The binder covers a mostly helical patch on a heme-binding protein from Sphingomonadales, where hydrophobic side chains lie among polar and charged ones. It is a 94-residue minibinder that faces this surface mainly with its second helix.

Target: MKQVTMLDAADARLLIEFAIGAADMLSVPQNIAVVDASGALLAFHRMDGAKPYTGDFAIAKARTAAGLHAPTERLGEIALPGQRGFGLNTLRSGDVAILGGGVPVTVSGAVAGAIGISSGTVHQDADVANRAVQQFEIQAASAQTIG

Starting binder: SAPDAALRRLIEILEKAEAKGNYEKAIDVLAALIHYLRKHLRAGSEFSKKNVKRLRAVLKRLMKTASKSDRKDIRKYARRIIAILDESAAAASQ

Computed backbone of the complex, before any changes:
Amino acid sequence: MKQVTMLDAADARLLIEFAIGAADMLSVPQNIAVVDASGALLAFHRMDGAKPYTGDFAIAKARTAAGLHAPTERLGEIALPGQRGFGLNTLRSGDVAILGGGVPVTVSGAVAGAIGISSGTVHQDADVANRAVQQFEIQAASAQTIG
Amino acid sequence: SAPDAALRRLIEILEKAEAKGNYEKAIDVLAALIHYLRKHLRAGSEFSKKNVKRLRAVLKRLMKTASKSDRKDIRKYARRIIAILDESAAAASQ
């Protein structure tokens, strides 16, 4: 049997608060999704001014990052024509996101879930996601030493 | 106490980022500090005077350096932490 670390609802709320703060610093309102290690949605938050249509993009990015244990920006790099992962975005009936904005959340070396960000440029989405996860992981690591 | 030990570790990470001039890391630690302090002060935790003094010192240095580098984001987050600490100190004196 394998033990799996998962984000809970309180973790998801904290990640959303960090993402809102990072989005505010860029003045780019975002859709924010958080999933656990299974890819199940824990929380979703649409900031006022974010594009409603891209809410599902945020969820797909979070689910993809959690399932593939990789940032969706990195998956996009391998999905280019001529790369080993060309066609990756056609899997799961197209529900594999290869645009930046999905980032896994790691606790003690294990992927515990992911965040997904969408409504800005792919670089802005990725920056907000990376900041939120870094801030969360810094706080989690400082609270406890996990071997 | 466990909350004070975690605060000390966050301060150490912030000081390391400050010494390296890694302002991107510093921002992430400052954001984490805001949420950490609000959570534990609302829960009634007490932080050692040594750690609070140490935190104020690194925040002061960061704000001075950030002014030279035009890093408004560093100044904004650092001021928010100082305000949290000032509010906590005022409440404790009642």
């Amino acid at each position: 049997m394998k033990q799996v670390t998962m984000l809970d609802a309180a973790d998801a709320r904290l990640l959303i608060e960090f993402a809102i703060g990072a989005a505010d610093m860029l003045s780019v309102p975002q859709n924010i999704a958080v999933v656990d290690a299974s890819g199940a949605l824990l929380a979703f938050h649409r900031m006022d001014g974010a594009k409603p249509y891209t809410g599902d993009f945020a969820i797909a990015k979070a689910r993809t990052a959690a399932g593939l244990h990789a940032p969706t920006e990195r998956l996009g790099e391998i999905a280019l024509p001529g790369q080993r992962g060309f066609g990756l975005n056609t899997l799961r009936s197209g529900d594999v996101a290869i645009l930046g904005g999905g980032v896994p959340v790691t606790v003690s070396g294990a992927v515990a879930g992911a965040i997904g960000i969408s409504s800005g440029t792919v670089h802005q989405d990725a920056d907000v996601a990376n900041r939120a996860v870094q801030q969360f992981e810094i706080q989690a690591a400082s609270a406890q030493t996990i071997g | 106490s466990a909350p004070d030990a975690a605060l000390r570790r966050l301060i150490e990470i912030l000081e390391k980022a400050e010494a390296k001039g890694n302002y991107e890391k510093a921002i992430d630690v400052l954001a984490a500090l805001i949420h950490y302090l609000r959570k534990h002060l609302r829960a009634g935790s007490e932080f050692s005077k040594k750690n609070v003094k140490r935190l104020r010192a690194v925040l002061k240095r960061l704000m001075k350096t950030a002014s030279k580098s035009d890093r408004k984001d560093i100044r904004k987050y650092a001021r928010r932490i100082i305000a949290i600490l000032d509010e906590s100190a005022a409440a404790a004196s009642q």

Nothing here was measured in a lab: structures and outcomes alike are computed. Each mutant is built on, and compared with, the current lead, meaning the best design so far.

## A6S/V29Y

The binder's Ala6, in helix 1, grazes the target's Ser142 and Ala143, while Val29, in helix 2, rests against Ile138. How does binding shift with A6S/V29Y?

Prediction: Sharply downward. No reliable bound structure emerges. Tyrosine may be too large beside Ile138, but the two changes cannot be separated.

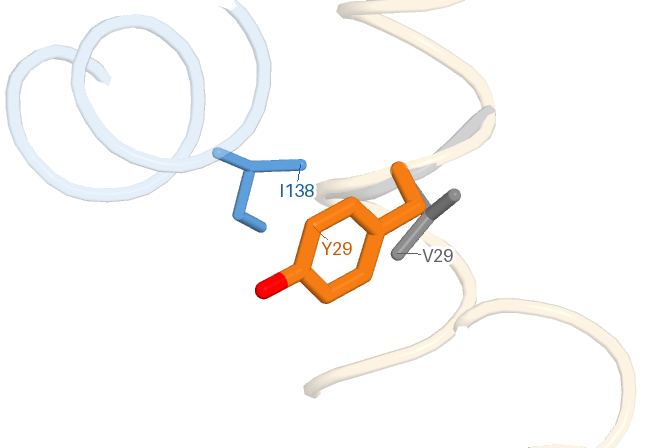
V29Y overlaid on the earlier design's pose near Ile138, with the old side chain gray, the new one orange and target residues blue. Throughout, dashed lines are the polar contacts of just the one model drawn; the text follows the consensus of the predictions, so the two can differ.

## R9M

The binder's Arg9, in helix 1, lies against the target's Ser142 and hydrogen-bonds to its backbone. What is the impact of R9M?

Prediction: Binding strength falls steeply. The binder cannot be placed with confidence, plausibly because methionine's side chain cannot donate that hydrogen bond.

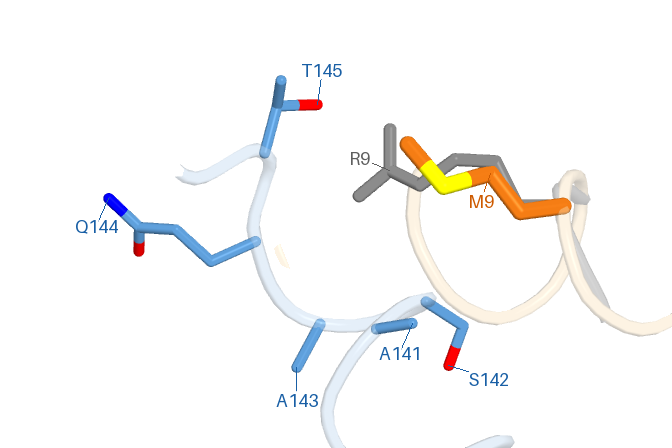
R9M overlaid on the earlier design's pose, beside target residues Ala141 through Thr145.

## A6L

The binder's Ala6 only brushes the target's Ser142 and Ala143. Is A6L a gain, a loss or neutral?

Prediction: A loss. Leucine presses against both and reaches Ile146, but the binder's Tyr36 loses its packing with Gln139. Extra bulk may nudge the binder out of place.

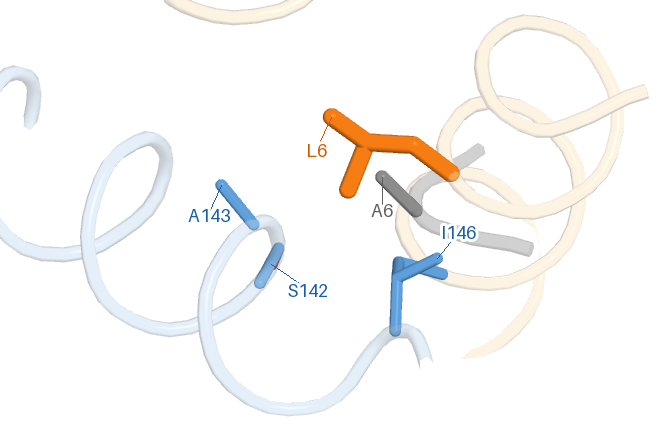
A6L with the target's Ser142, Ala143 and Ile146.

## K25F

The binder's Lys25, in helix 2, leans on the target's Ile138. Before K25F goes on the order sheet, does it hurt binding?

Prediction: Yes, badly. No dependable pose is found. A rigid ring may not fit where flexible lysine does.

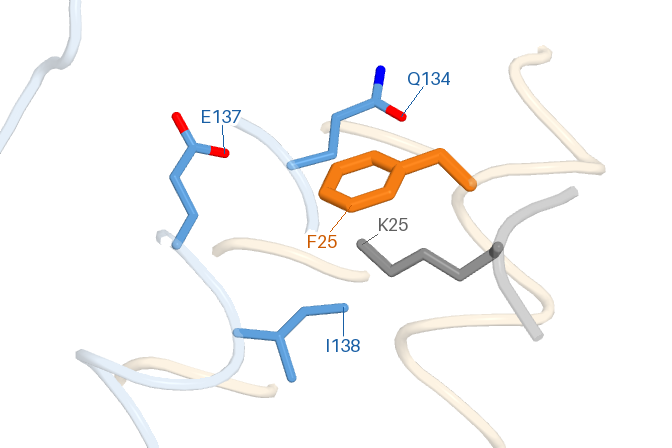
K25F near the target's Gln134, Glu137 and Ile138.

## I27T/D28N

In the binder's helix 2, Ile27 skims the target's Arg131. Asp28 forms a salt bridge with that arginine, and both packs against and hydrogen-bonds to Gln135. How would I27T/D28N change the interaction?

Prediction: It would strengthen it, and both changes enter the current lead. Thr27 stays peripheral, while Asn28 touches and hydrogen-bonds to Gln134 and Gln135. The binder's His35 gains a hydrogen bond to Gln139, although the Arg131 salt bridges from positions 24 and 28 disappear, as does Lys25's contact with Ile138. An amide, both donor and acceptor, may suit the glutamines, but neither change is tested alone.

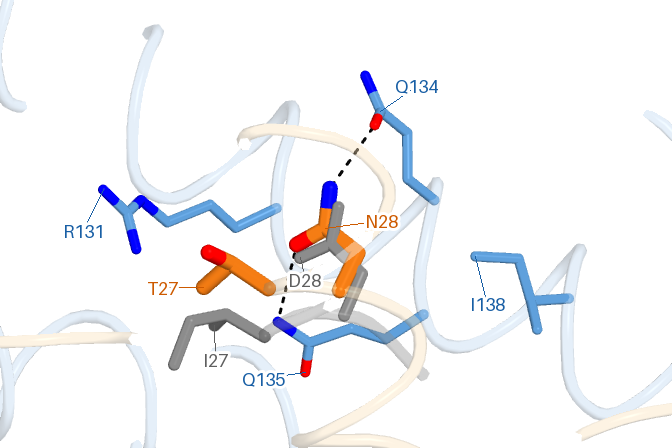
I27T/D28N with the target's Arg131, Gln134, Gln135 and Ile138.

## A6Y

In the current lead, Ala6 just reaches the target's Ser142. Is A6Y an upgrade or a downgrade?

Prediction: A severe downgrade. The complex has no trustworthy arrangement. Together with leucine, this suggests little room here.

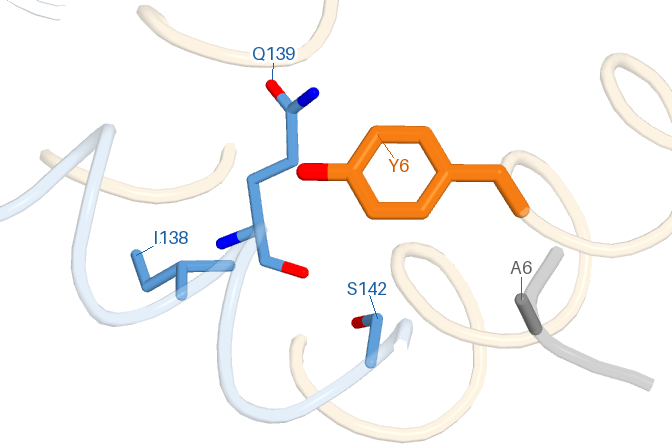
A6Y near the target's Ile138, Gln139 and Ser142.

## Y36N

The binder's Tyr36, in helix 2, now makes only glancing contact with the target's Gln139. Does binding shift with Y36N?

Prediction: It shifts upward, and Asn36 joins the current lead. Asparagine also scarcely meets Gln139, while the binder's His35 trades its hydrogen bond to that residue for packing. These contacts do not explain the gain.

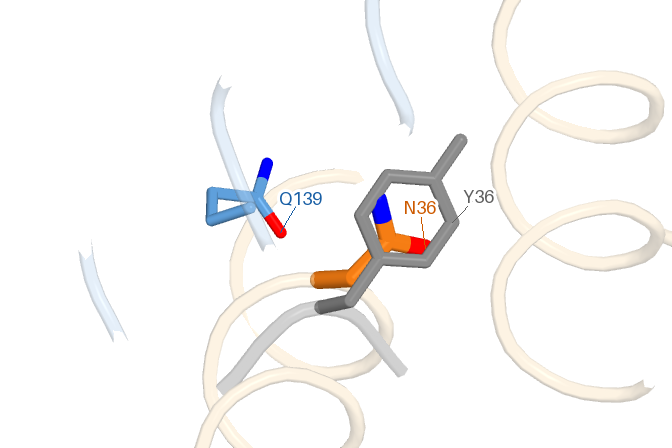
Y36N beside the target's Gln139.

## R9Y

The binder's Arg9 still sits against the target's Ser142, bonded to its backbone. What does R9Y do to binding strength?

Prediction: It decreases greatly. Tyrosine lies against Ala141, Ser142 and Thr145 but lacks the hydrogen bond. The binder's Val29 leaves Ile138, and Asp73 pairs with Arg131. As with methionine, the missing backbone bond is a likely cause.

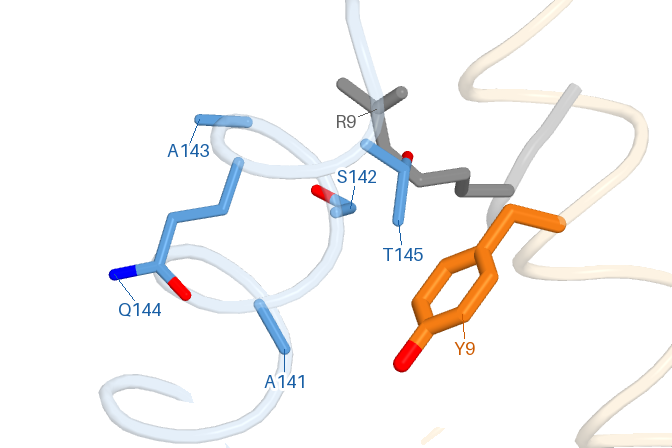
R9Y with target residues Ala141 through Thr145.

## K76E

The binder's Lys76, in helix 4, rests on the target's Met25. Does K76E count as gain, loss or neutral?

Prediction: Neutral, so lysine stays. Glutamate keeps the contact, suggesting that uncharged Met25 is indifferent to the charge reversal.

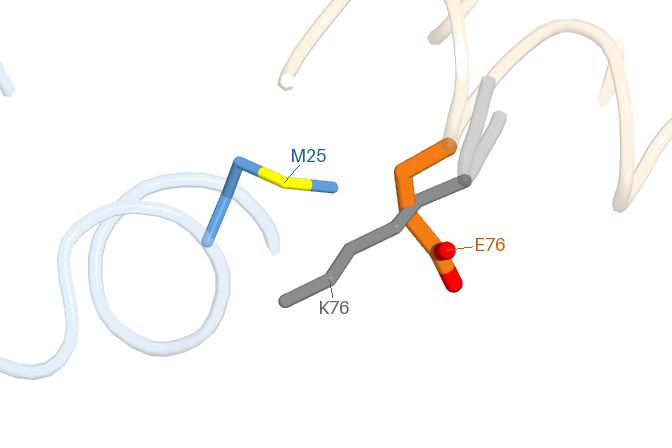
K76E beside the target's Met25.

## N28W

The binder's Asn28 touches and hydrogen-bonds to the target's Gln134 and Gln135. Would ordering N28W cost any binding?

Prediction: Yes, binding suffers. Tryptophan lies against Arg131 and Gln134 without either hydrogen bond. The binder's Ala31 backbone bonds to Gln135, and both Asp73 and the like-charged Arg71 approach Arg131. Meanwhile Val29 loses Ile138 and His35 loses Leu14, suggesting that the large ring displaces helix 2.

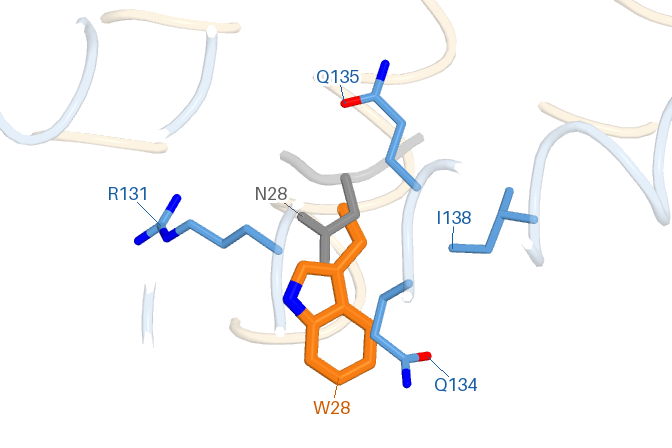
N28W with the target's Arg131, Gln134, Gln135 and Ile138.

## H35F

The binder's His35, in helix 2, nestles against the target's Leu14, Phe18 and Gln139 and hydrogen-bonds to Glu17. How would H35F affect the interaction?

Prediction: It likely wouldn't change it, and histidine remains. Phenylalanine contacts the same residues without the hydrogen bond, so ring packing may be what matters.

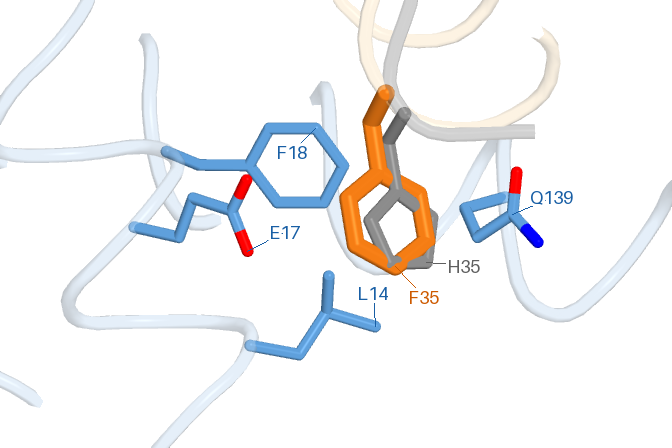
H35F with the target's Leu14, Glu17, Phe18 and Gln139.

## R9Q/N28S

The binder's Arg9 bonds to the target's Ser142 backbone, and Asn28 to Gln134 and Gln135. Is R9Q/N28S an upgrade or a downgrade?

Prediction: A downgrade. Gln9 bonds to Thr145 instead, and Ser28 keeps only Gln134. The binder's Leu10 loses Ser142 and His35 loses Leu14, while Ala31, Arg71 and Asp73 make the same new contacts as with N28W. Either change could be responsible.

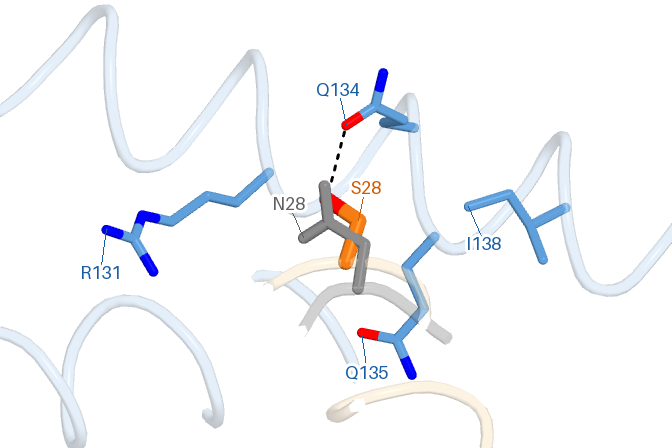
N28S with the target's Arg131, Gln134, Gln135 and Ile138.

## A32V

The binder's Ala32, in helix 2, lightly touches the target's Phe18, Gln135, Ile138 and Gln139. Which way, if any, does A32V move binding?

Prediction: Upward, and Val32 passes into the current lead. Valine fits against all these residues, probably filling a partly hydrophobic hollow. The binder's Asn36 gains a hydrogen bond to Gln139 as His35 loses its packing there.

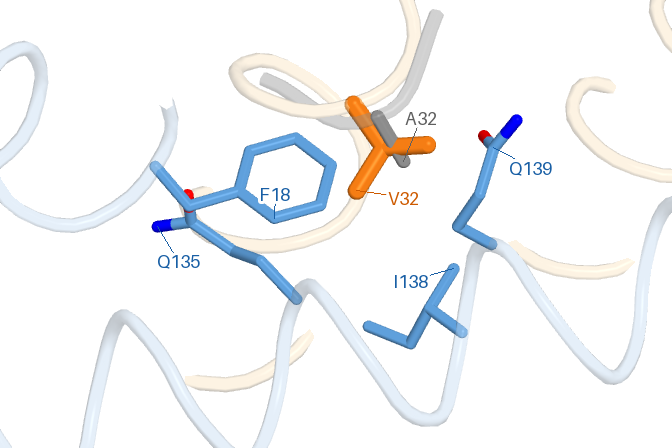
A32V among the target's Phe18, Gln135, Ile138 and Gln139.

## V32H

The binder's Val32 now sits among the target's Phe18, Gln135, Ile138 and Gln139. What impact does V32H have?

Prediction: Binding strength drops sharply. No convincing complex forms. Histidine is probably too large and polar for the space.

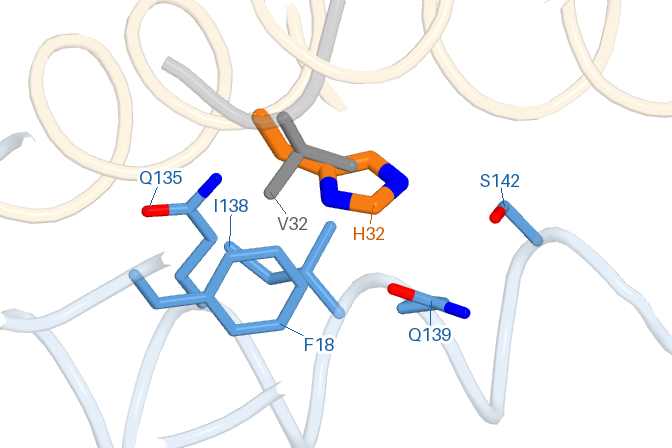
V32H near the target's Phe18, Gln135, Ile138, Gln139 and Ser142.

## R9N/H35Y

The binder's Arg9 now bonds to the backbone of the target's Ser142 and Gln144. His35 contacts Leu14 and Phe18 and bonds to Glu17. Is R9N/H35Y a gain, a loss or neutral?

Prediction: Neutral, so neither change is kept. Asn9 preserves the Ser142 backbone bond, and Tyr35 lies against Leu14, Glu17, Phe18 and Gln139. Each may preserve what matters at its site, though opposing effects could cancel.

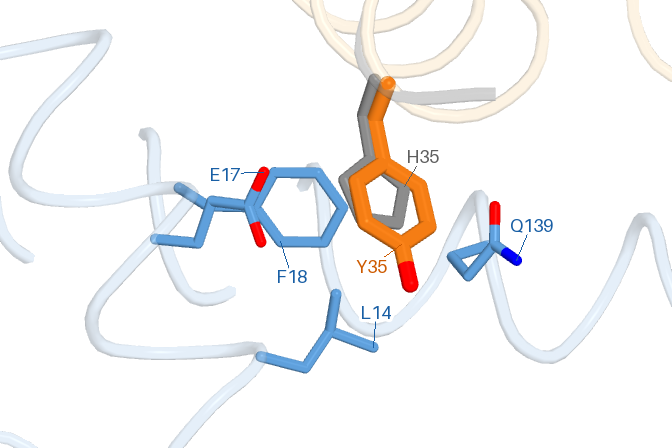
H35Y with the target's Leu14, Glu17, Phe18 and Gln139.

## What this target wants

The best design carries I27T/D28N/A32V/Y36N. It has a confidently modelled interface and is predicted to bind far better than the start.

Final binder: SAPDAALRRLIEILEKAEAKGNYEKATNVLAVLIHNLRKHLRAGSEFSKKNVKRLRAVLKRLMKTASKSDRKDIRKYARRIIAILDESAAAASQ

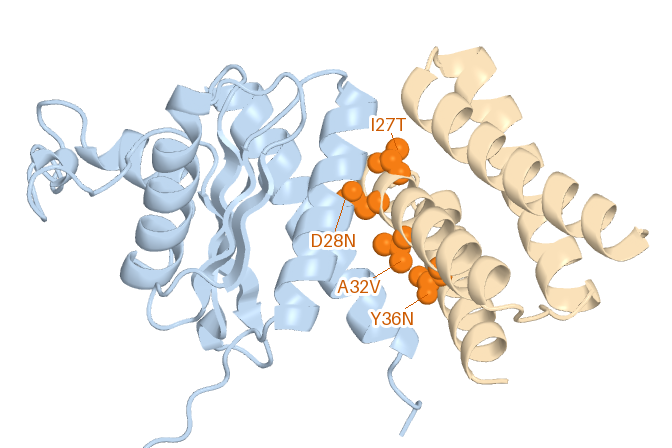
The final complex, with the target pale blue, the binder pale orange and side chains that differ from the start as orange spheres.

Along the binder's helix 2, the predictions favor compact hydrophobic residues, with Val29 on the target's Ile138 and Val32 between Phe18 and Ile138. Around them they favor small amides facing glutamines: Asn28, which arrives together with Thr27, and Asn36. Position 35 accommodates a ring against Leu14 and Phe18, whether histidine or phenylalanine.

In helix 1, they favor a small residue at position 6 and a hydrogen-bond donor at position 9 that reaches the target's Ser142 backbone. In helix 4, positions 76 and 77 cover Met25, and 76 tolerates either charge.

They disfavor bulky replacements at binder positions 6, 25 and 28, histidine at 32, and methionine or tyrosine at 9. Salt bridges to the target's Arg131 appear dispensable, and the best design has none.